The starting design is a 77-residue minibinder modelled against the cyanobacterial immunity protein Imm1.

Target: MFVSKLYTDNWTGNRNEENFIENPNWQQIKTAICELDGNTKTLVSLEVDDESYMMIGGGNAGKYIVTATLDNEVFYSLLYPVDYEIAKSDISAKNNNLSIFYQALINANNNNVNSSNEQKLIVGGQVGNYSDKVCVNLPQCLIAAITFAESGELEPLFSWEEDESLVTV

Starting design: MKRLEVLDVFEFTVPKSEIDFDASVEAQVKRVFRQEARENRPLHYRFMNPPSDHLNLMEIDEDDDYLYVRVTKVKIL

The two are predicted to dock like this:
């Protein structure tokens, strides 16, 4: 595994109990992501080192935010797929296991046509409104996580948008 | 008419001896912020991945030996 440290939060009121696992295996990572509930467990961090890490947050109503950096300078957000038929074709041609996961993603997307422009999520213990374009589901989250954990890469079949989070005044 | 609500403030200092003034000072300060905030993963996340109605504003001041940095998280009302 490229990931050497797994962080999870655990909120009791205003207090957070930090949990770290050194050199996690995939089952520990998958369990941590699946336990996100957008309430008491709101953030998972998959850390290769101090410069390369993926953060996964939310979990309320099956919605997640996935962000990552490879160099601690440029940060990316995972985008919910809008062109899933093209991505489905690529997955089917390349990998049967990813095809199964991506088919589940496409089926979930087809069943949820109407949504608000923003979603209310709790991540890192703070409530906020997030654009629908960055609110992904559990299958997409798990695919992004395993690719990062095993290779240190952003899943190339997904779309990632570069973020600017700090404005110098 | 927009209104802003201050949600959080993160302050730190950088010795000028650690800065290469022949390169982007802003980029180097942003990197220090990302490292300093990382000691608290939830706080770091909230500053690095703001919701669509939040902004993080970075102000840099200085004296002879130090840069003084303030990052303010605001909510757009």
């Amino acid at each position: 595994m490229f990931v050497s440290k797994l962080y999870t939060d655990n909120w009791t009121g205003n207090r957070n109990e930090e949990n770290f696992i050194e050199n996690p295996n995939w089952q520990q990572i998958k369990t941590a992501i699946c336990e996100l509930d957008g309430n008491t467990k709101t953030l998972v961090s998959l850390e290769v080192d101090d410069e390369s890490y993926m953060m996964i947050g939310g979990g309320n109503a099956g919605k997640y935010i996935v962000t990552a950096t490879l160099d601690n300078e440029v940060f990316y957000s995972l985008l919910y797929p809008v062109d899933y038929e093209i991505a489905k074709s690529d997955i089917s041609a390349k990998n049967n296991n990813l095809s199964i996961f991506y088919q589940a993603l496409i089926n979930a997307n087809n069943n949820n046509v109407n949504s608000s422009n923003e979603q209310k999520l709790i991540v890192g213990g703070q409530v906020g409104n997030y654009s629908d374009k960055v609110c992904v589901n559990l299958p997409q989250c798990l695919i992004a996580a395993i690719t990062f954990a095993e290779s240190g890469e952003l899943e190339p079949l997904f779309s990632w948008e570069e973020d600017e989070s700090l404005v110098t005044v | 008419m927009k209104r802003l609500e201050v949600l959080d403030v993160f302050e730190f200092t950088v010795p000028k001896s650690e800065i290469d003034f022949d390169a982007s000072v802003e980029a180097q300060v942003k990197r220090v912020f990302r490292q300093e905030a990382r000691e608290n993963r939830p706080l770091h996340y909230r500053f690095m991945n703001p919701p669509s109605d939040h902004l993080n504003l970075m102000e840099i001041d200085e004296d002879d030996d130090y840069l003084y940095v303030r990052v303010t998280k605001v909510k757009i009302l």

The binder's first helix presents R31 and R38 to acidic target residues, while its second lays H44, Y45 and M48 against a largely hydrophobic sheet. The following loop runs past target residues 128–130, and binder N56 and M58 pair backbone to backbone with the target's C-terminal strand.

Structures and outcomes alike are computed, not measured: each effect comes from comparing predicted interfaces. Every variant is built on and compared with the incumbent, the best design so far.

## Variant 1: two ring side chains

F33L/H44F ranks lower than the starting design. Binder L33 still touches target L166. F44 keeps the histidine's packing against target Y53 and M55 and adds F75, but cannot hydrogen-bond to Y53. Either that lost bond or the smaller side chain at 33 could be responsible.

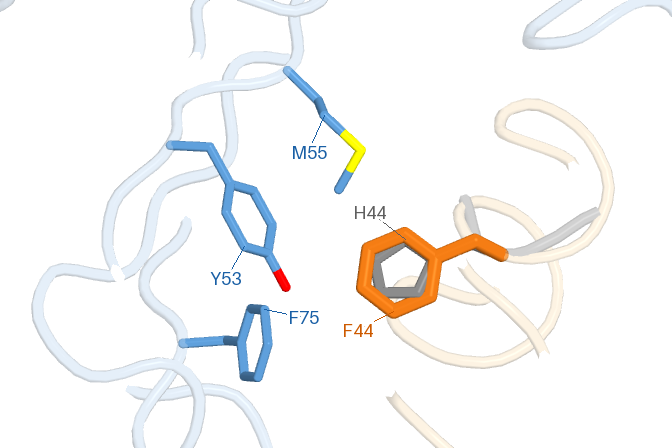
H44F beside target Y53, M55 and F75, with the old side chain gray, the new one orange and target residues blue. Each close-up shows one of several predicted models, with close polar atoms joined by dashes; the text goes by what most predictions agree on, which may be fewer bonds.

## Variant 2: a pair of glutamates

R34E/P51E scores far below the incumbent. No reliable pose emerges, so only the old contacts offer clues. Binder R34 lay against target N72, E73 and F75, where a glutamate might be repelled by E73, and P51 rested on target residues 128–130.

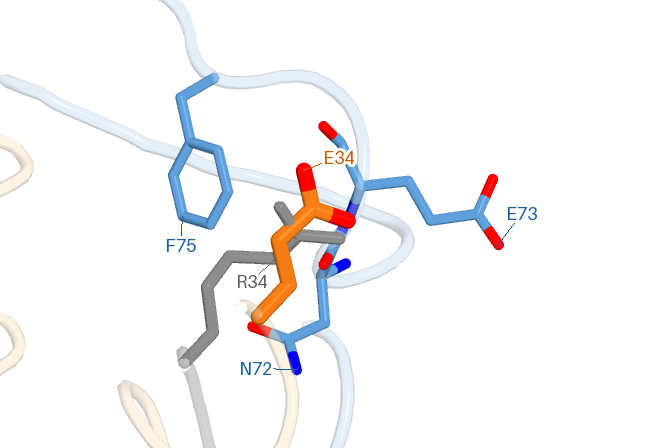
R34E with target N72, E73 and F75.

## Variant 3: arginines 34 and 46

With R34Y/R46A, predicted binding is essentially unchanged. Binder Y34 gives up a hydrogen bond to the target's N72 backbone but preserves the packing and reaches L166. A46 loses the bond to target G124 and only grazes Q126. Neither arginine seems essential, and the starting design stays.

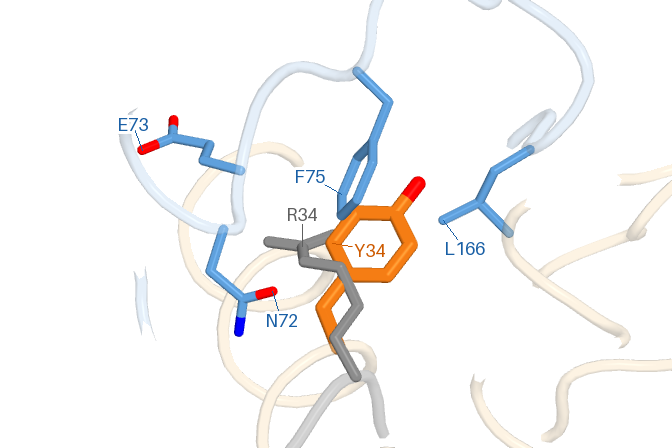
R34Y with target N72, E73, F75 and L166.

## Variant 4: positions 38 and 59

R38S/E59N is expected to hurt. Binder R38 formed a salt bridge with target E47, hydrogen-bonded to S45 and leaned on Y53; serine is too short to replace these contacts. N59 meets target V169 as the glutamate did, making position 38 the likelier cause.

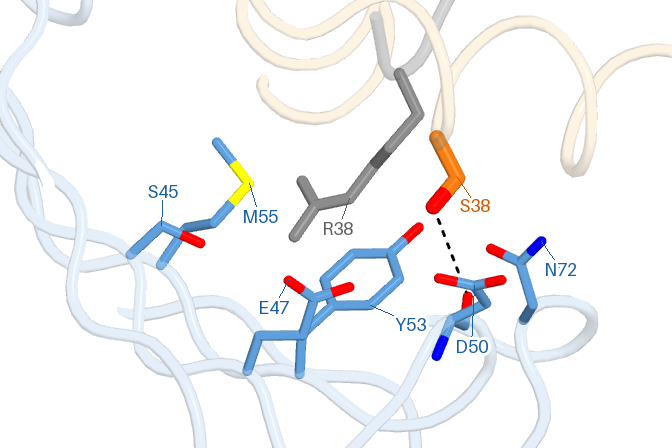
R38S with target S45, E47, D50 and Y53.

## Variant 5: arginine to lysine

R31K/R38K ranks level with the incumbent and is not adopted. Binder K31 retains the salt bridges to target E51 and E73. K38 loses the bond to target S45 but pairs with both E47 and D50. A long, positive side chain appears sufficient at both sites.

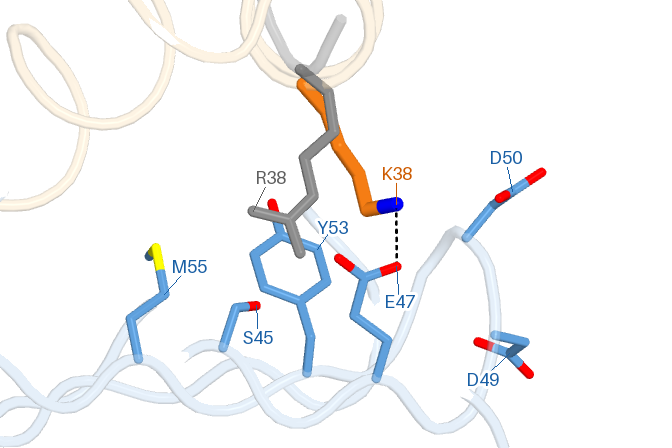
R38K with target S45, E47, D50 and Y53.

## Variant 6: positions 27 and 49

Predicted binding is improved by A27K/N49I. Binder A27 had no consistent contact, whereas K27 forms a salt bridge with target E73. I49 trades the asparagine's hydrogen bond to target T67 for packing against M55, I65, T67, V123 and Y130, and its backbone bonds to Y130. Filling this hydrophobic pocket plausibly helps, though the new charge pair may contribute. Both substitutions enter the incumbent.

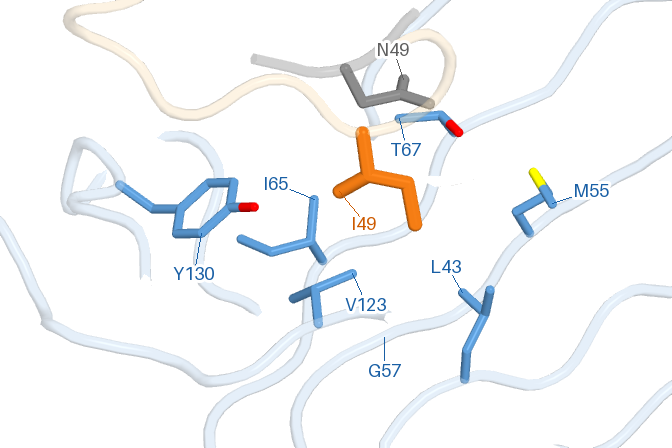
N49I among target M55, I65, T67, V123 and Y130.

## Variant 7: positions 52 and 56

S52L/N56Y scores below the new incumbent. Binder L52 keeps the backbone pairing with target N129 but loses the serine's hydrogen bond to the S131 backbone and its contact with Y130. Y56 reproduces the asparagine's contacts. The pose shifts and binder I49 leaves target V123, suggesting that the added bulk fits poorly.

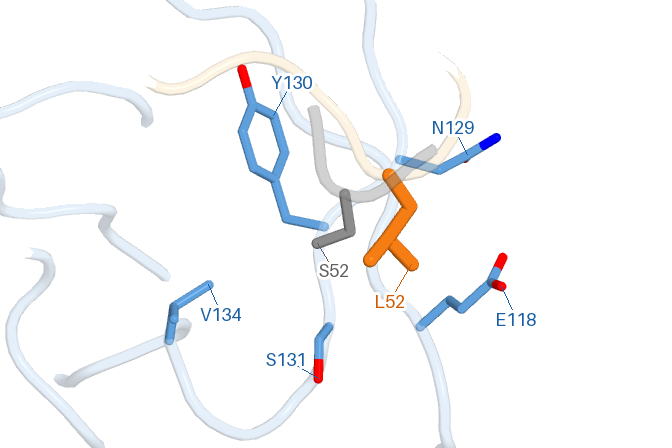
S52L with target E118, N129, Y130 and S131.

## Variant 8: positions 26 and 50

E26R/P50E ranks lower. Binder R26 still touches target T168, though without the glutamate's hydrogen bond, and E50 contacts S165 as the proline did. The contacts explain little, but removing proline may loosen the loop, and the new negative charge lies near target D163.

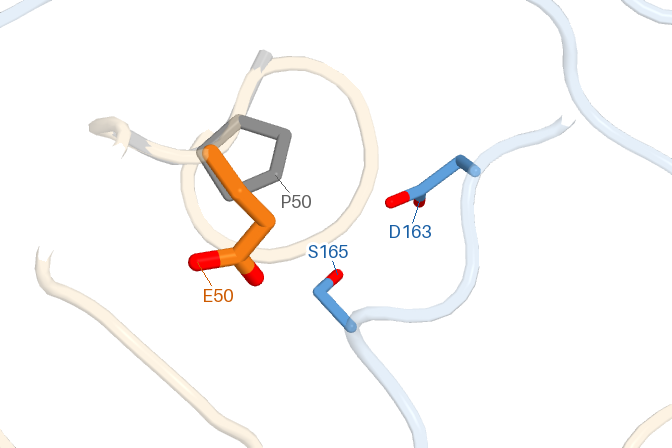
P50E with target D163 and S165.

## Variant 9: proline in, proline out

K30P/P51L sharply reduces predicted binding. Binder P30 cannot make the lysine's hydrogen bond to the target's L166 backbone, and L51 keeps contact with Y130 but not G128. Proline may also distort the first helix, which would fit the loss of the bonds from binder E26 to target T168 and binder K27 to target E73.

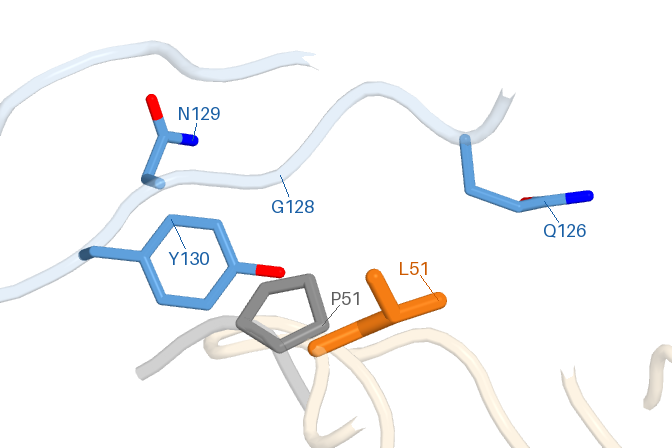
P51L with target G128, N129 and Y130.

## Variant 10: positions 30 and 55

K30E/L55S falls far below the incumbent. Binder E30 lies against target L166, but a carboxylate cannot donate the lysine's hydrogen bond to that backbone. Binder E26 again loses its bond to target T168. S55 also gives up the leucine's packing on target S165, so the cost may be shared.

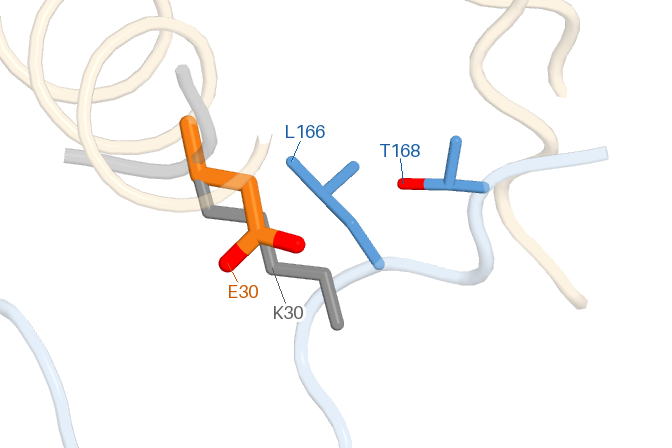
K30E with target L166 and T168.

## Variant 11: positions 31 and 48

R31K/M48G is expected to help. Binder K31 holds the salt bridge to target E51 while losing a bond to the D71 backbone. G48 sheds the methionine's packing on target Y53, M55 and F75, keeping only its backbone bond to T67.

Lost contacts do not explain a gain, but neighboring binder I49 now also reaches target I56, so glycine may let it settle deeper. Both substitutions are carried forward, although binder K27 no longer forms its salt bridge with target E73.

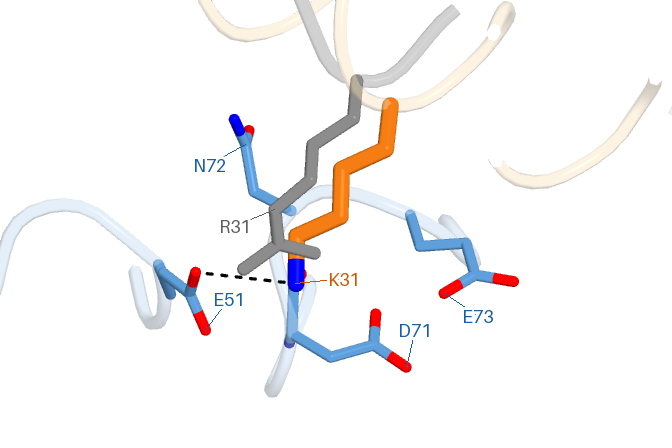
R31K with target E51, D71, N72 and E73.

## Variant 12: positions 44 and 56

Predicted binding is reduced by H44I/N56L. Binder L56 preserves the strand pairing, but I44 loses the histidine's hold on target Y53 and M55. Binder G48 also loses its bond to target T67, and I49 withdraws from I56 and Y130. The histidine may help seat this whole segment.

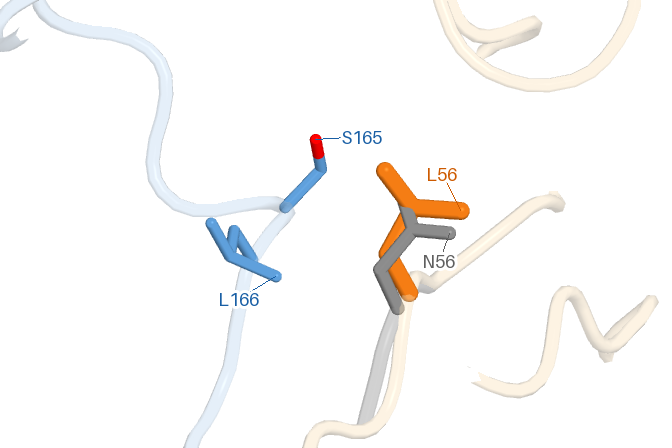
N56L with target S165 and L166.

## Variant 13: prolines 42 and 50

P42I/P50L ranks lower. Binder position 42 has no lasting target contact before or after, and position 50 only brushes the surface. Yet the backbone bonds from binder G48 to target T67 and binder I49 to target Y130 disappear. One or both prolines probably serve to shape the backbone.

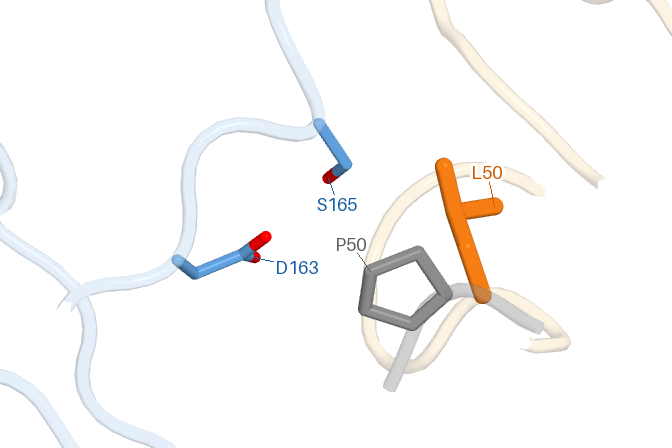
P50L with target D163 and S165.

## Variant 14: two isoleucines

P42I/H44I scores well below the incumbent. Neither isoleucine makes steady contact with the target, and the packing of binder H44 on target Y53 and M55 is again gone. Each substitution has already appeared in a lower-ranking pair. Two β-branched residues so close together may also strain the second helix.

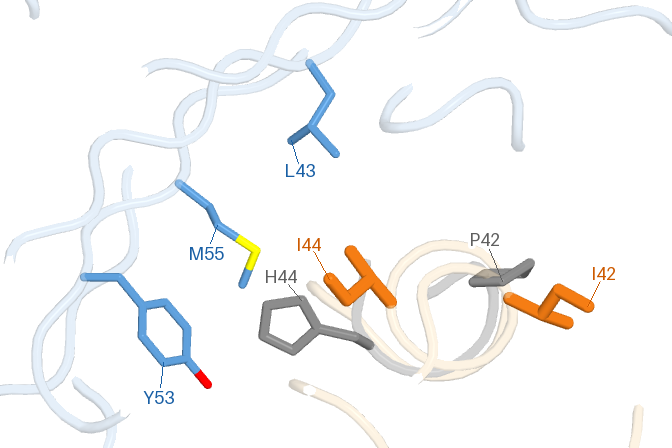
P42I and H44I with target L43, Y53 and M55.

## Variant 15: positions 52 and 57

S52R/L57V is expected to hurt badly. The prediction yields no trustworthy arrangement, leaving the new contacts unknown. Binder S52 nestled against target N129, Y130 and S131, where arginine, like leucine earlier, may be too large. Shortening binder L57 could also weaken its packing on target V169.

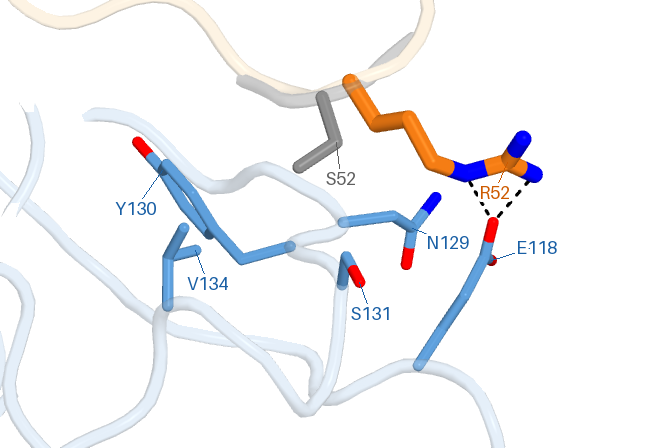
S52R with target E118, N129, Y130 and S131.

## Variant 16: positions 38 and 57

R38Q/L57M ranks below the incumbent. Binder M57 keeps the contact with target V169. Q38 still reaches target Y53 but forfeits the salt bridges to E47 and D50. Lysine was tolerated here, while serine and glutamine both appear in lower-ranking variants, which points to a need for positive charge.

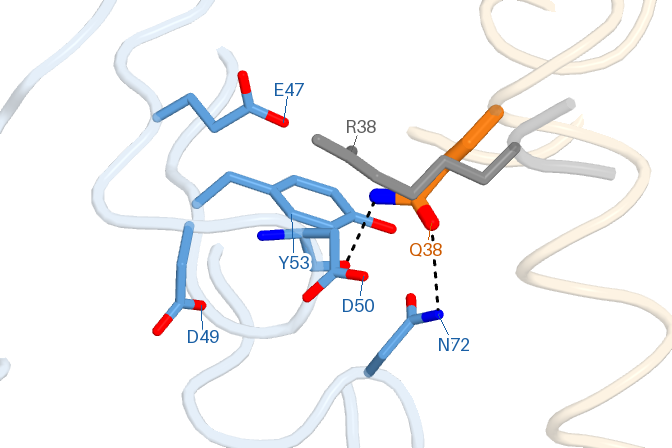
R38Q with target E47, D50 and Y53.

## Variant 17: positions 26 and 30

With E26R/K30I, predicted binding is greatly reduced. Binder R26 does hydrogen-bond to target T168 this time. I30 packs against target E73 and L166 but cannot bond to the L166 backbone. Every replacement of K30 has lost that bond and ranked far lower, though always alongside a second substitution.

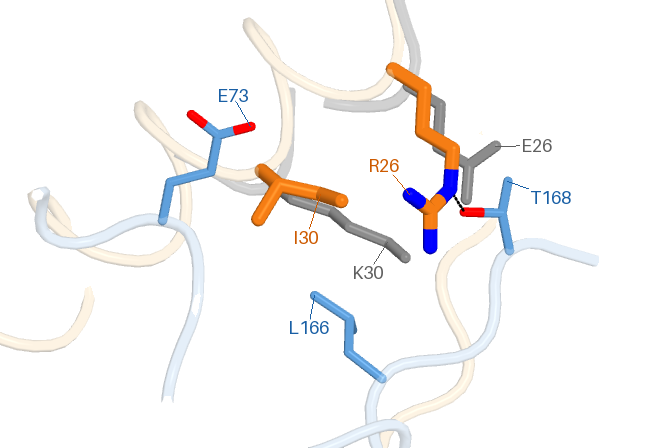
E26R and K30I with target E73, L166 and T168.

## The resulting design

The best design carries A27K/R31K/M48G/N49I. It ranks far above the start, with a confidently predicted interface.

Final sequence: MKRLEVLDVFEFTVPKSEIDFDASVEKQVKKVFRQEARENRPLHYRFGIPPSDHLNLMEIDEDDDYLYVRVTKVKIL

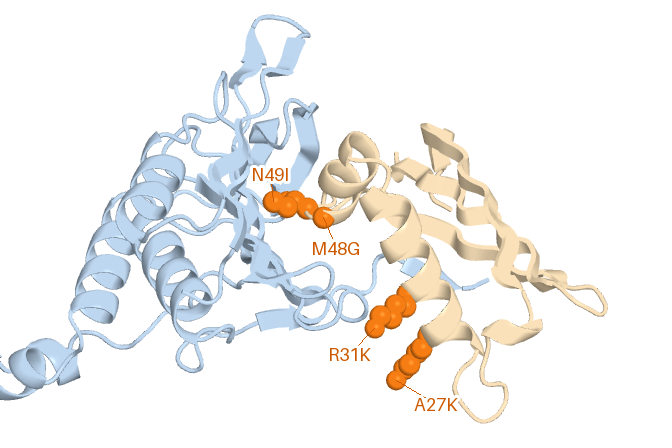
The final complex, with the target pale blue, the binder pale orange and side chains that differ from the start as orange spheres.

## What the predictions favor

At the center, the predictions favor a hydrophobic side chain such as isoleucine at binder position 49, filling the pocket around target M55, I65, V123 and Y130. Glycine suits position 48 beside it, with H44 and Y45 covering the adjacent sheet. Since substitutions came in pairs, these individual roles remain inferences.

The target's acidic residues call for long, positive side chains at binder positions 31 and 38, facing E51 and E47/D50 respectively. The target's C-terminal strand is best met by backbone pairing from binder positions 56 and 58, supported by K30 bonding to target L166 and E26 to target T168. The binder's loop favors its prolines at 50 and 51 and a small hydrogen-bonding residue at 52.

The changes to avoid are replacing binder K30 or H44, neutralizing position 38, enlarging position 52, removing the prolines at 42, 50 or 51, and adding negative charge beside the target's acidic residues.